# Substitutions in a nanobody directed at a Meloidogyne PAZ domain-containing protein

The starting design was a nanobody of 113 residues, modelled against a PAZ domain-containing protein from Meloidogyne.

Target sequence: MVLLIDECAKILKCSTTSLRYQLIHPSNRDKILKQLKGKKLKTTYLDTNGFSKTLFFDDLSRQGANSILAYGRLSSPFNIIVAAHFYARHRIRLNHPYHLCVVEKHSHEDRYYPLELLELAEEEHLTGWMANIFIDKTTKT

Starting nanobody: QVQLQESGGGLVQPGGSLRLSCAASGTTDSLVYMGWYRQAPGKERELVASIFFDIIITYAESVEGRFTISRDNVKNTLYLQMNSLKPEDTAMYYCRDFLSESWGQGTQVTVSS

Predicted structure:
């Protein structure tokens, strides 16, 4: 298990405590994106069905979870900050509400995930025999 | 059900100060994320200030440095201290609890000479 904040700190050669301040520099933000954009991520929390969500690291936000107004069923200016969404929905108080968020791109509305709630997902590659079994199950009549 | 009641509005001259209060009643679990909005005649309602767990505080750019949001958890009361008031601050001011989506009835603030 590799936490995303630990990987970001490793890439920037800093502590997780200083990561908040390092990420606001454009060169550091770009270094993170260069190395991590497109990677598969997994949430550290479970949804209502008991599953962690997988997503791709599409972008990094320009503001922290303390400032982004993205969640809720209401439009601006009545929507809520990302930090409050995770408290309301998941009863999670963020330890790092000022960190930038991972952005998952969608056609109508981007979704924002606090860095502290993500881990790198392991890439699973099917072996030859497992790939054949999976293909056989999906192509049977 | 959360019920919210604003008070403290009034007529004040430019440069003056007012303190708005919002008394909250009902469940306290929904009172961790609250804010003040305002609506001037002919304009849309806008967020003025918000507070989340007394640690995440935001202000509209137009009021930053002049207004202060705070909360008294013993009295279940949200405050907005408004200093250096300008005619542009004239509006109906509303208290909101974000998680219950509750609104107060509003209190009028008028800044004129």
């Amino acid at each position: 298990m590799v936490l995303l904040i630990d990987e970001c700190a490793k890439i920037l050669k800093c502590s997780t405590t200083s990561l908040r301040y390092q990420l606001i520099h454009p060169s550091n933000r770009d270094k993170i994106l260069k190395q991590l954009k497109g990677k598969k991520l997994k949430t550290t929390y479970l949804d209502t069905n008991g599953f962690s969500k997988t997503l791709f690291f599409d972008d990094l936000s320009r503001q922290g979870a303390n400032s982004i107004l993205a969640y809720g069923r209401l439009s601006s200016p009545f929507n809520i900050i990302v930090a409050a969404h995770f408290y309301a929905r998941h009863r999670i108080r963020l330890n790092h509400p000022y960190h930038l968020c991972v952005v998952e791109k969608h056609s109508h509305e981007d979704r924002y995930y606090p860095l502290e709630l993500l881990e790198l997902a392991e890439e699973e590659h099917l072996t030859g025999w497992m790939a054949n079994i999976f293909i056989d199950k999906t192509t049977k009549t | 059900q959360v019920q919210l009641q604003e008070s403290g509005g009034g007529l004040v001259q430019p440069g003056g100060s007012l303190r708005l209060s919002c008394a909250a009643s009902g469940t306290t679990d929904s009172l961790v994320y609250m804010g003040w909005y305002r609506q001037a005649p002919g304009k849309e309602r806008e967020l003025v200030a918000s507070i989340f767990f007394d640690i995440i505080i935001t202000y509209a750019e137009s009021v930053e440095g002049r207004f202060t949001i705070s909360r008294d958890n013993v009295k279940n009361t949200l405050y907005l201290q408004m200093n250096s008031l300008k005619p542009e601050d004239t509006a109906m001011y509303y208290c909101r609890d974000f998680l219950s989506e509750s609104w107060g009835q509003g209190t009028q603030v008028t800044v004129s000479s």

All structures were computed, as was every judgement of whether a substitution strengthened, weakened or preserved binding. Nanobody numbering is sequential along the chain.

The design sat on a surface of helices and loops. In CDR1, Val32 and Tyr33 covered target Ile80, Ile81, Ala84 and Tyr87. CDR2, through Phe52, Phe53, Ile55 and Ile56, extended the interface to target Asn66, Ala83, Arg93, Pro97 and Tyr98. Phe98 and Leu99 of CDR3 met target Ile80 and Tyr87, respectively, and framework Tyr37 met target Pro77. Each variant was made from and compared with the reference, the best design up to that point.

## Leu31Gly + Glu101Gly

Neither Leu31 in CDR1 nor Glu101 in CDR3 made a stable target contact. The variant ranked about level with the reference, which was kept. The glycines made no lasting contact either, suggesting that these side chains contributed little here.

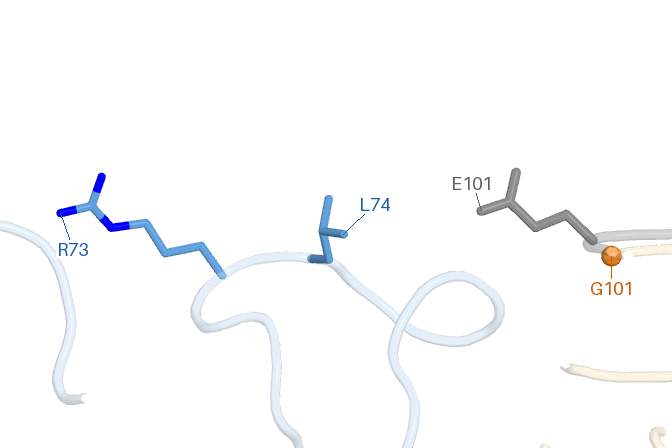
Glu101Gly near target Arg73 and Leu74, with the old side chain gray, the new orange and target residues blue. Dashes in these pictures mark polar contacts in a single prediction; the text goes by what most predictions agree on, which may be fewer bonds.

## Phe52Ile + Ile56Thr

Phe52 lay against target Ile81, Ala83, Ala84 and Tyr87, and Ile56 against Asn66, Ile81 and Pro97. The variant ranked far lower and could not be placed reliably. Two smaller side chains probably left too much hydrophobic surface uncovered.

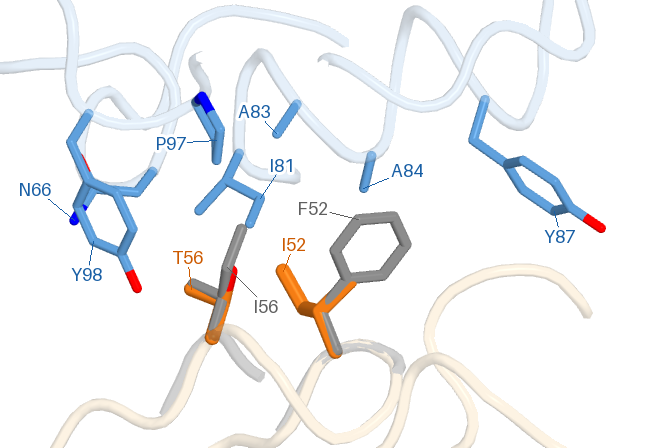
Phe52Ile + Ile56Thr laid onto the earlier design's pose, near target Asn66, Ile81 and Tyr87.

## Phe53Leu

The ring of Phe53 rested on target Tyr87 and Arg93. With leucine, binding was predicted to be weaker. Leu53 reached only Arg93, suggesting that an aromatic ring spans the two residues better.

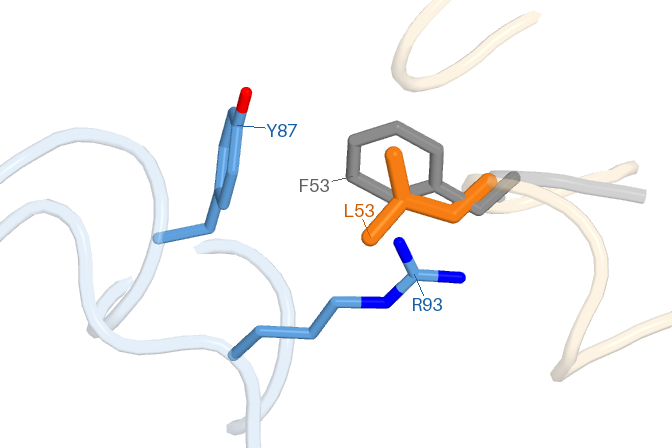
Phe53Leu beside target Tyr87 and Arg93.

## Phe52Leu + Phe53Glu

These adjacent phenylalanines both contacted target Tyr87. Their joint replacement was greatly inferior by the score, and its pose was uncertain. Glutamate might have paired with target Arg93, but any such attraction apparently did not offset losing both rings.

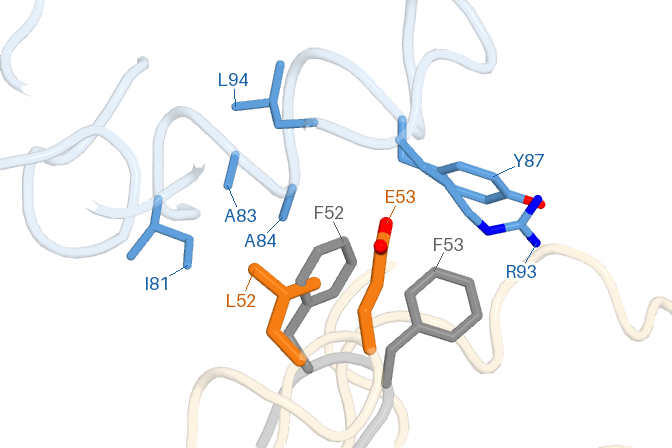
Phe52Leu + Phe53Glu near target Ile81, Tyr87 and Arg93.

## Phe53Val + Ile56Asp

Phe53 covered target Tyr87 and Arg93, while Ile56 lay among Asn66, Ile81 and Pro97. Much weaker binding was predicted, with no dependable pose. Valine has little reach, and aspartate would be costly to bury, so either may have contributed.

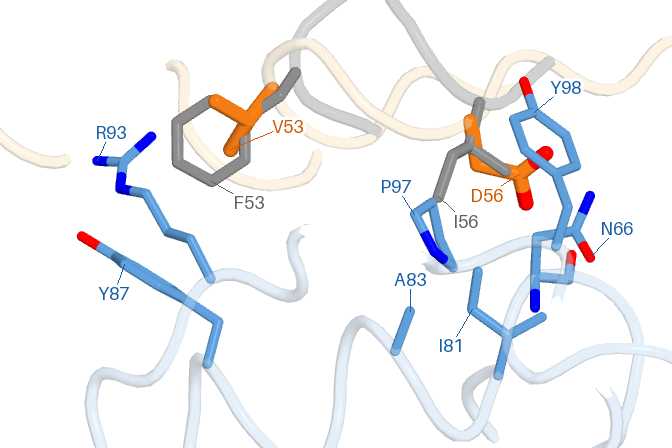
Phe53Val + Ile56Asp near target Ile81, Tyr87, Arg93 and Pro97.

## Val32Ile + Thr58Asn

Val32 contacted target Tyr87, whereas Thr58 in CDR2 only grazed Asn66. This variant ranked higher and became the reference. Ile32 stayed against Tyr87, and Asn58 hydrogen-bonded to the backbone of target Asn66. The larger hydrophobic group and the longer-reaching amide could each have helped.

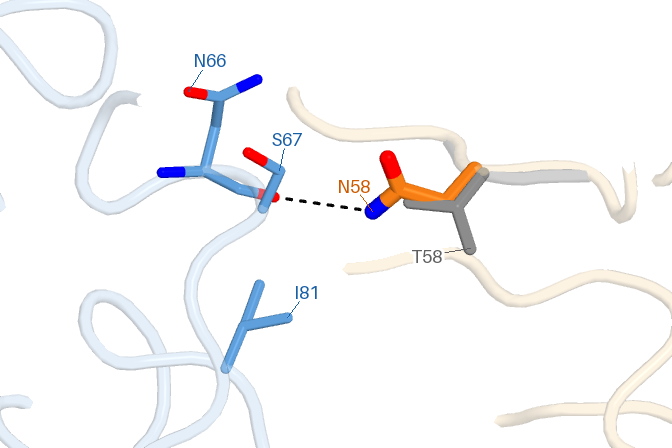
Thr58Asn beside target Asn66, Ser67 and Ile81.

## Arg96Ile

Arg96 in CDR3 made only marginal contact with target Leu74 and Phe78. Isoleucine proved inferior by the score. It settled against target Pro77 and Phe78, and nanobody Glu101 also reached Phe78, but Phe52 lost target Ile81. The new packing may have come at the expense of the central fit.

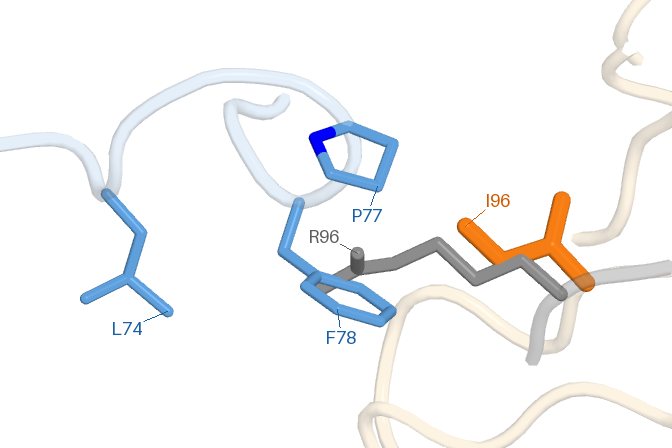
Arg96Ile near target Leu74, Pro77 and Phe78.

## Arg96Met + Glu101Gln

In the reference, Arg96 brushed target Leu74 and Phe78, and Glu101 now formed a salt bridge with Arg73. The variant ranked lower. Met96 met target Pro77, which nanobody Tyr37 no longer contacted, and Gln101 lay against Phe78. Losing the salt bridge may have mattered, although Glu101 had earlier seemed dispensable.

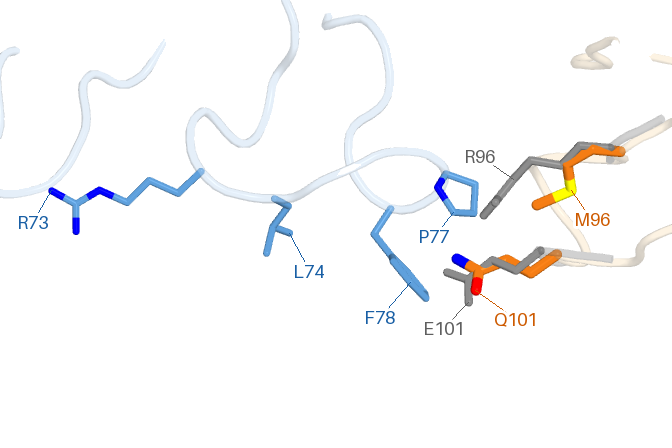
Arg96Met + Glu101Gln near target Arg73, Pro77 and Phe78.

## Tyr33Leu + Phe52Asp

Tyr33 covered target Ile80, Ile81 and Ala84 and hydrogen-bonded to the Ile81 backbone, while Phe52 covered the adjoining surface through to Tyr87. The variant was predicted to bind far more weakly, and no convincing pose emerged. Leucine lacks the hydroxyl, and aspartate probably suited this nonpolar patch poorly.

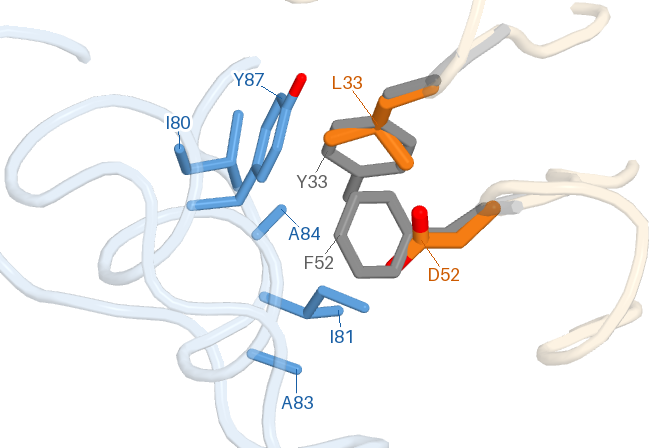
Tyr33Leu + Phe52Asp laid onto the earlier design's pose, near target Ile80, Ile81, Ala84 and Tyr87.

## Phe53Arg + Asn58Ser

Phe53 spanned target Tyr87 and Arg93, and Asn58 bonded to the Asn66 backbone. The pair ranked far below the reference, with its placement unresolved. Arg53 may have repelled target Arg93, and serine may have been too short to keep the hydrogen bond.

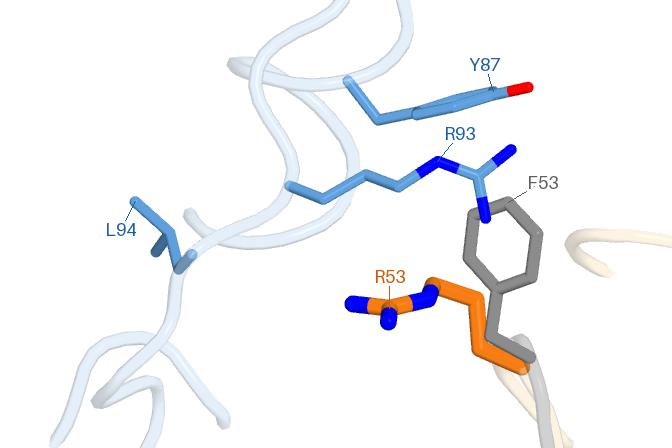
Phe53Arg near target Tyr87, Arg93 and Leu94.

## Ile55Glu

Ile55 engaged target Tyr98 through a hydrogen bond from its own backbone. Glutamate was predicted to bind more tightly, and this variant became the reference. Glu55 preserved that bond and added a salt bridge to target Arg93, to which the Phe53 backbone also bonded. The gain probably came from complementing the arginine's charge while keeping the ring against it.

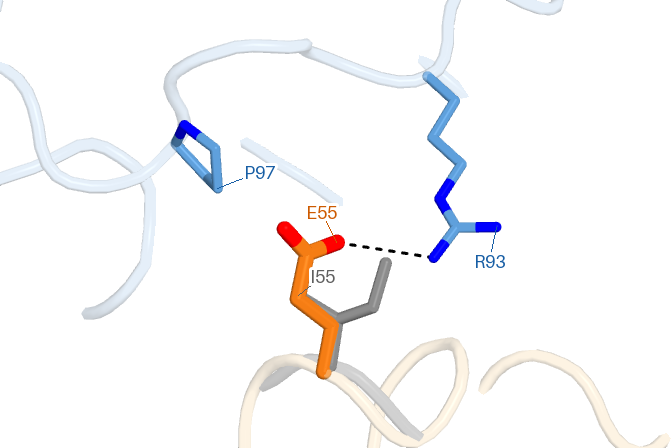
Ile55Glu beside target Arg93 and Pro97.

## Leu31Gly + Phe98Ile

Leu31 had no persistent target contact, and Phe98 rested on target Ile80. Superior by the score, this variant was carried forward. Gly31 remained free of the target and Ile98 only skimmed Ile80. Nanobody Tyr37 lost a hydrogen bond to target Ser76, and Ile56 lost Ile81. The contacts do not explain the improvement.

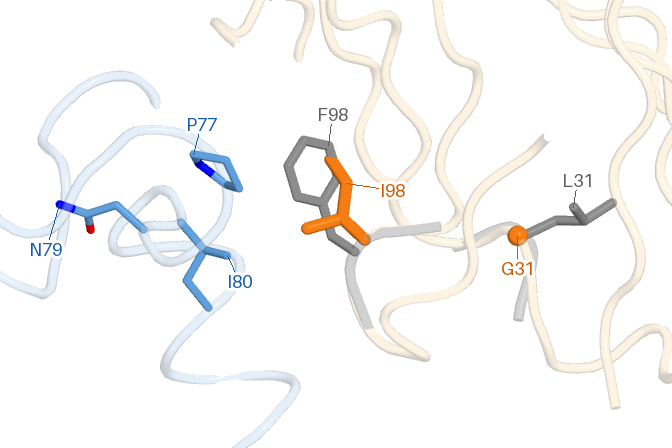
Phe98Ile + Leu31Gly, with target Pro77, Asn79 and Ile80.

## Phe53Leu + Arg96Tyr

Phe53 still lay on target Tyr87 and Arg93, while Arg96 now contacted Pro77 and hydrogen-bonded to its backbone. The variant ranked lower. Leu53 again missed Tyr87, and Tyr96 met Pro77 without the bond. Nanobody Tyr37 regained Pro77, apparently too little to compensate.

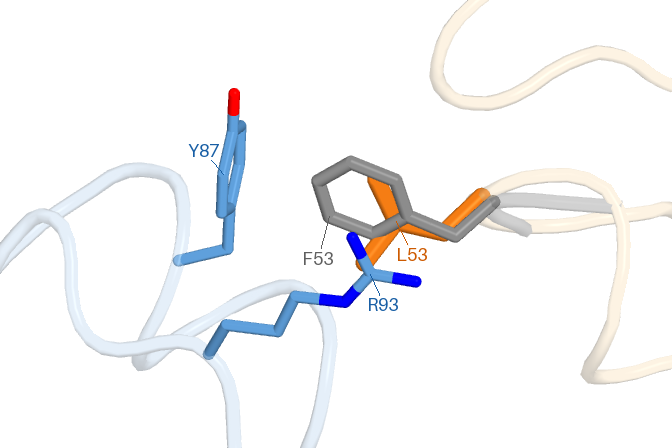
Phe53Leu with target Tyr87 and Arg93.

## Tyr33Phe + Ile98Asn

Tyr33 covered target Ile80, Ile81 and Ala84 and bonded to the Ile81 backbone, while Ile98 grazed Ile80. Predicted binding weakened. Phe33 kept Ile80 and Ala84, but both it and Phe52 lost Ile81, and Asn98 found no stable partner. Nanobody Tyr37 and Leu99 gained target Pro77 and Ala88, respectively. The missing hydroxyl is a plausible cause, though it was not tested alone.

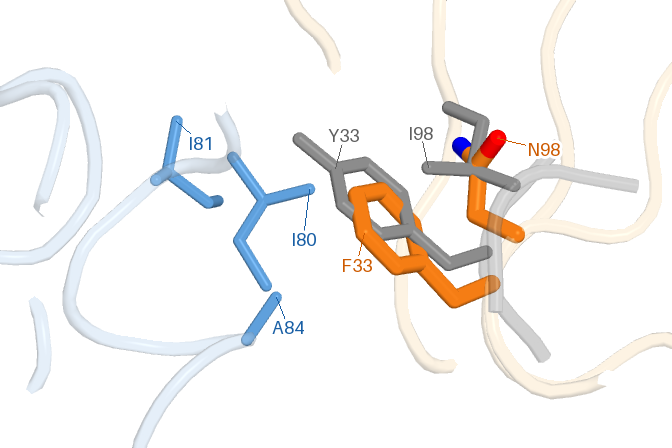
Tyr33Phe + Ile98Asn near target Ile80, Ile81 and Ala84.

## Phe53Tyr + Ile56Pro

Phe53 contacted target Tyr87 and Arg93, and Ile56 met Asn66 and Pro97. The variant was far inferior by the score. Tyr53 kept only Arg93, and Pro56 lost steady contact. Although nanobody Ile57 reached target Ile81, Phe52 lost Tyr87, and both the Glu55 salt bridge and the Asn58 hydrogen bond disappeared. Such widespread losses suggest a distorted CDR2, possibly from proline's restricted backbone.

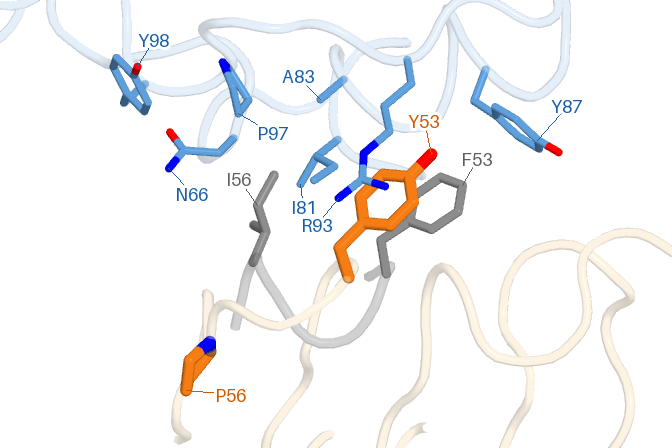
Phe53Tyr + Ile56Pro near target Asn66, Tyr87, Arg93 and Pro97.

## Phe52Tyr + Ile98Pro

Phe52 covered target Ile81, Ala83, Ala84 and Tyr87, while Ile98 lightly touched Ile80. The variant ranked much lower. Tyr52 retained its contacts and bonded to the target Ala83 backbone, Pro98 met Ile80, and Arg96 bonded to the target Phe78 backbone. However, Tyr33 lost its bond to target Ile81, and Leu99 left Tyr87. The added hydroxyl or the proline may have displaced these neighbours.

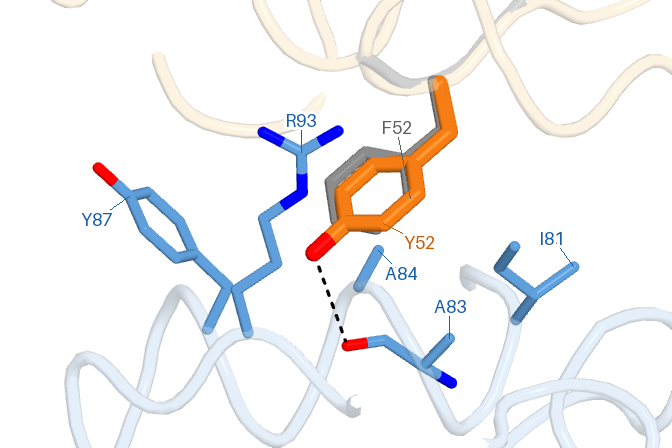
Phe52Tyr near target Ile81, Ala83, Ala84 and Tyr87.

## Phe53Tyr + Glu55Leu

Phe53 rested on target Tyr87 and Arg93, and Glu55 paired with Arg93. Weaker binding was predicted for the variant. Tyr53 held both contacts this time, while Leu55 offered only a backbone hydrogen bond to target Tyr98. Loss of the salt bridge is the likelier explanation, consistent with Ile55Glu.

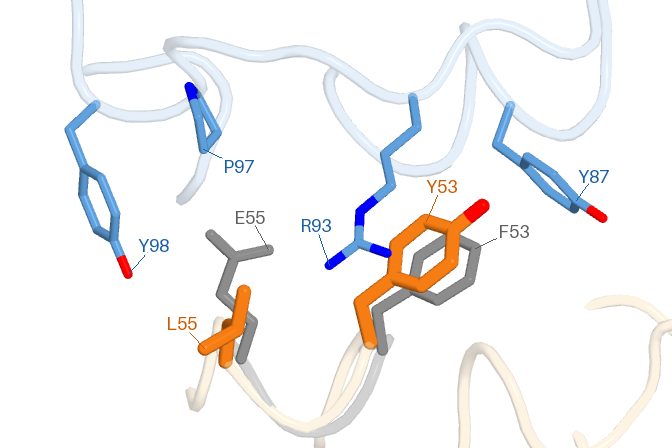
Phe53Tyr + Glu55Leu near target Tyr87, Arg93 and Tyr98.

## Asn58Tyr + Ile98Glu

Asn58 bonded to the target Asn66 backbone, and Ile98 sat at the edge of Ile80. The variant ranked below the reference. Neither new residue kept a stable contact, and Tyr33 lost its bond to target Ile81, although Tyr37 gained Pro77. The lost hydrogen bonds probably outweighed that packing.

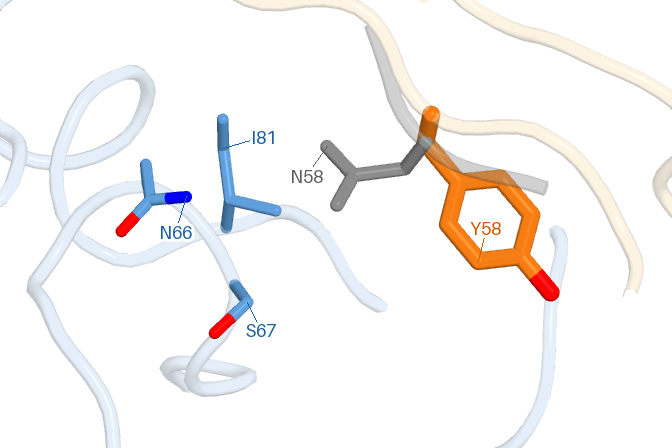
Asn58Tyr near target Asn66, Ser67 and Ile81.

## What the target wants from a binder

The best design carried Leu31Gly + Val32Ile + Ile55Glu + Thr58Asn + Phe98Ile. It ranked far higher than the start, and its interface was predicted with confidence.

Final nanobody: QVQLQESGGGLVQPGGSLRLSCAASGTTDSGIYMGWYRQAPGKERELVASIFFDEIINYAESVEGRFTISRDNVKNTLYLQMNSLKPEDTAMYYCRDILSESWGQGTQVTVSS

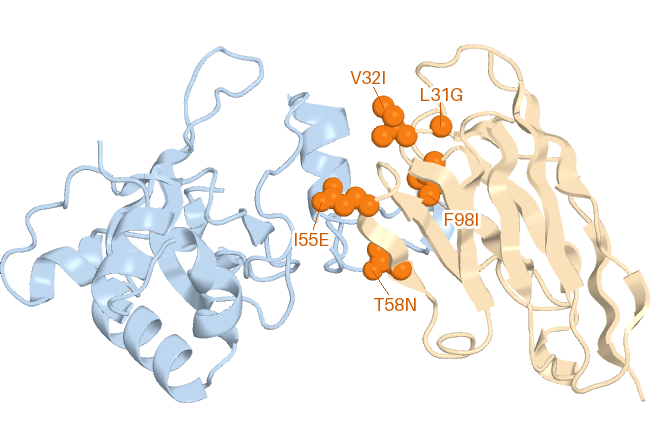
The final complex, with the target pale blue, the nanobody pale orange and side chains differing from the start as orange spheres.

The predictions favor an aromatic centre: nanobody Tyr33 and Phe52 over target Ile80, Ile81, Ala83 and Ala84, with Tyr33 bonding to the Ile81 backbone, and Phe53 across target Tyr87 and Arg93. Aliphatic side chains complete the cover, with Ile32 and Leu99 on target Tyr87 and Ile56 on Asn66 and Pro97. Framework Leu47 and Trp103 add contacts with target Ser76 and Pro77, respectively.

At the rim, the predictions favor matched polar groups: Glu55 for target Arg93, Asn58 for the Asn66 backbone, and Arg96 for the Pro77 backbone. They argue against smaller or charged residues at nanobody positions 33, 52, 53 and 56, nonpolar replacements for Glu55 or Arg96, and proline at 56 or 98, although most of this evidence came from paired substitutions. Added contacts did not help when established ones were lost.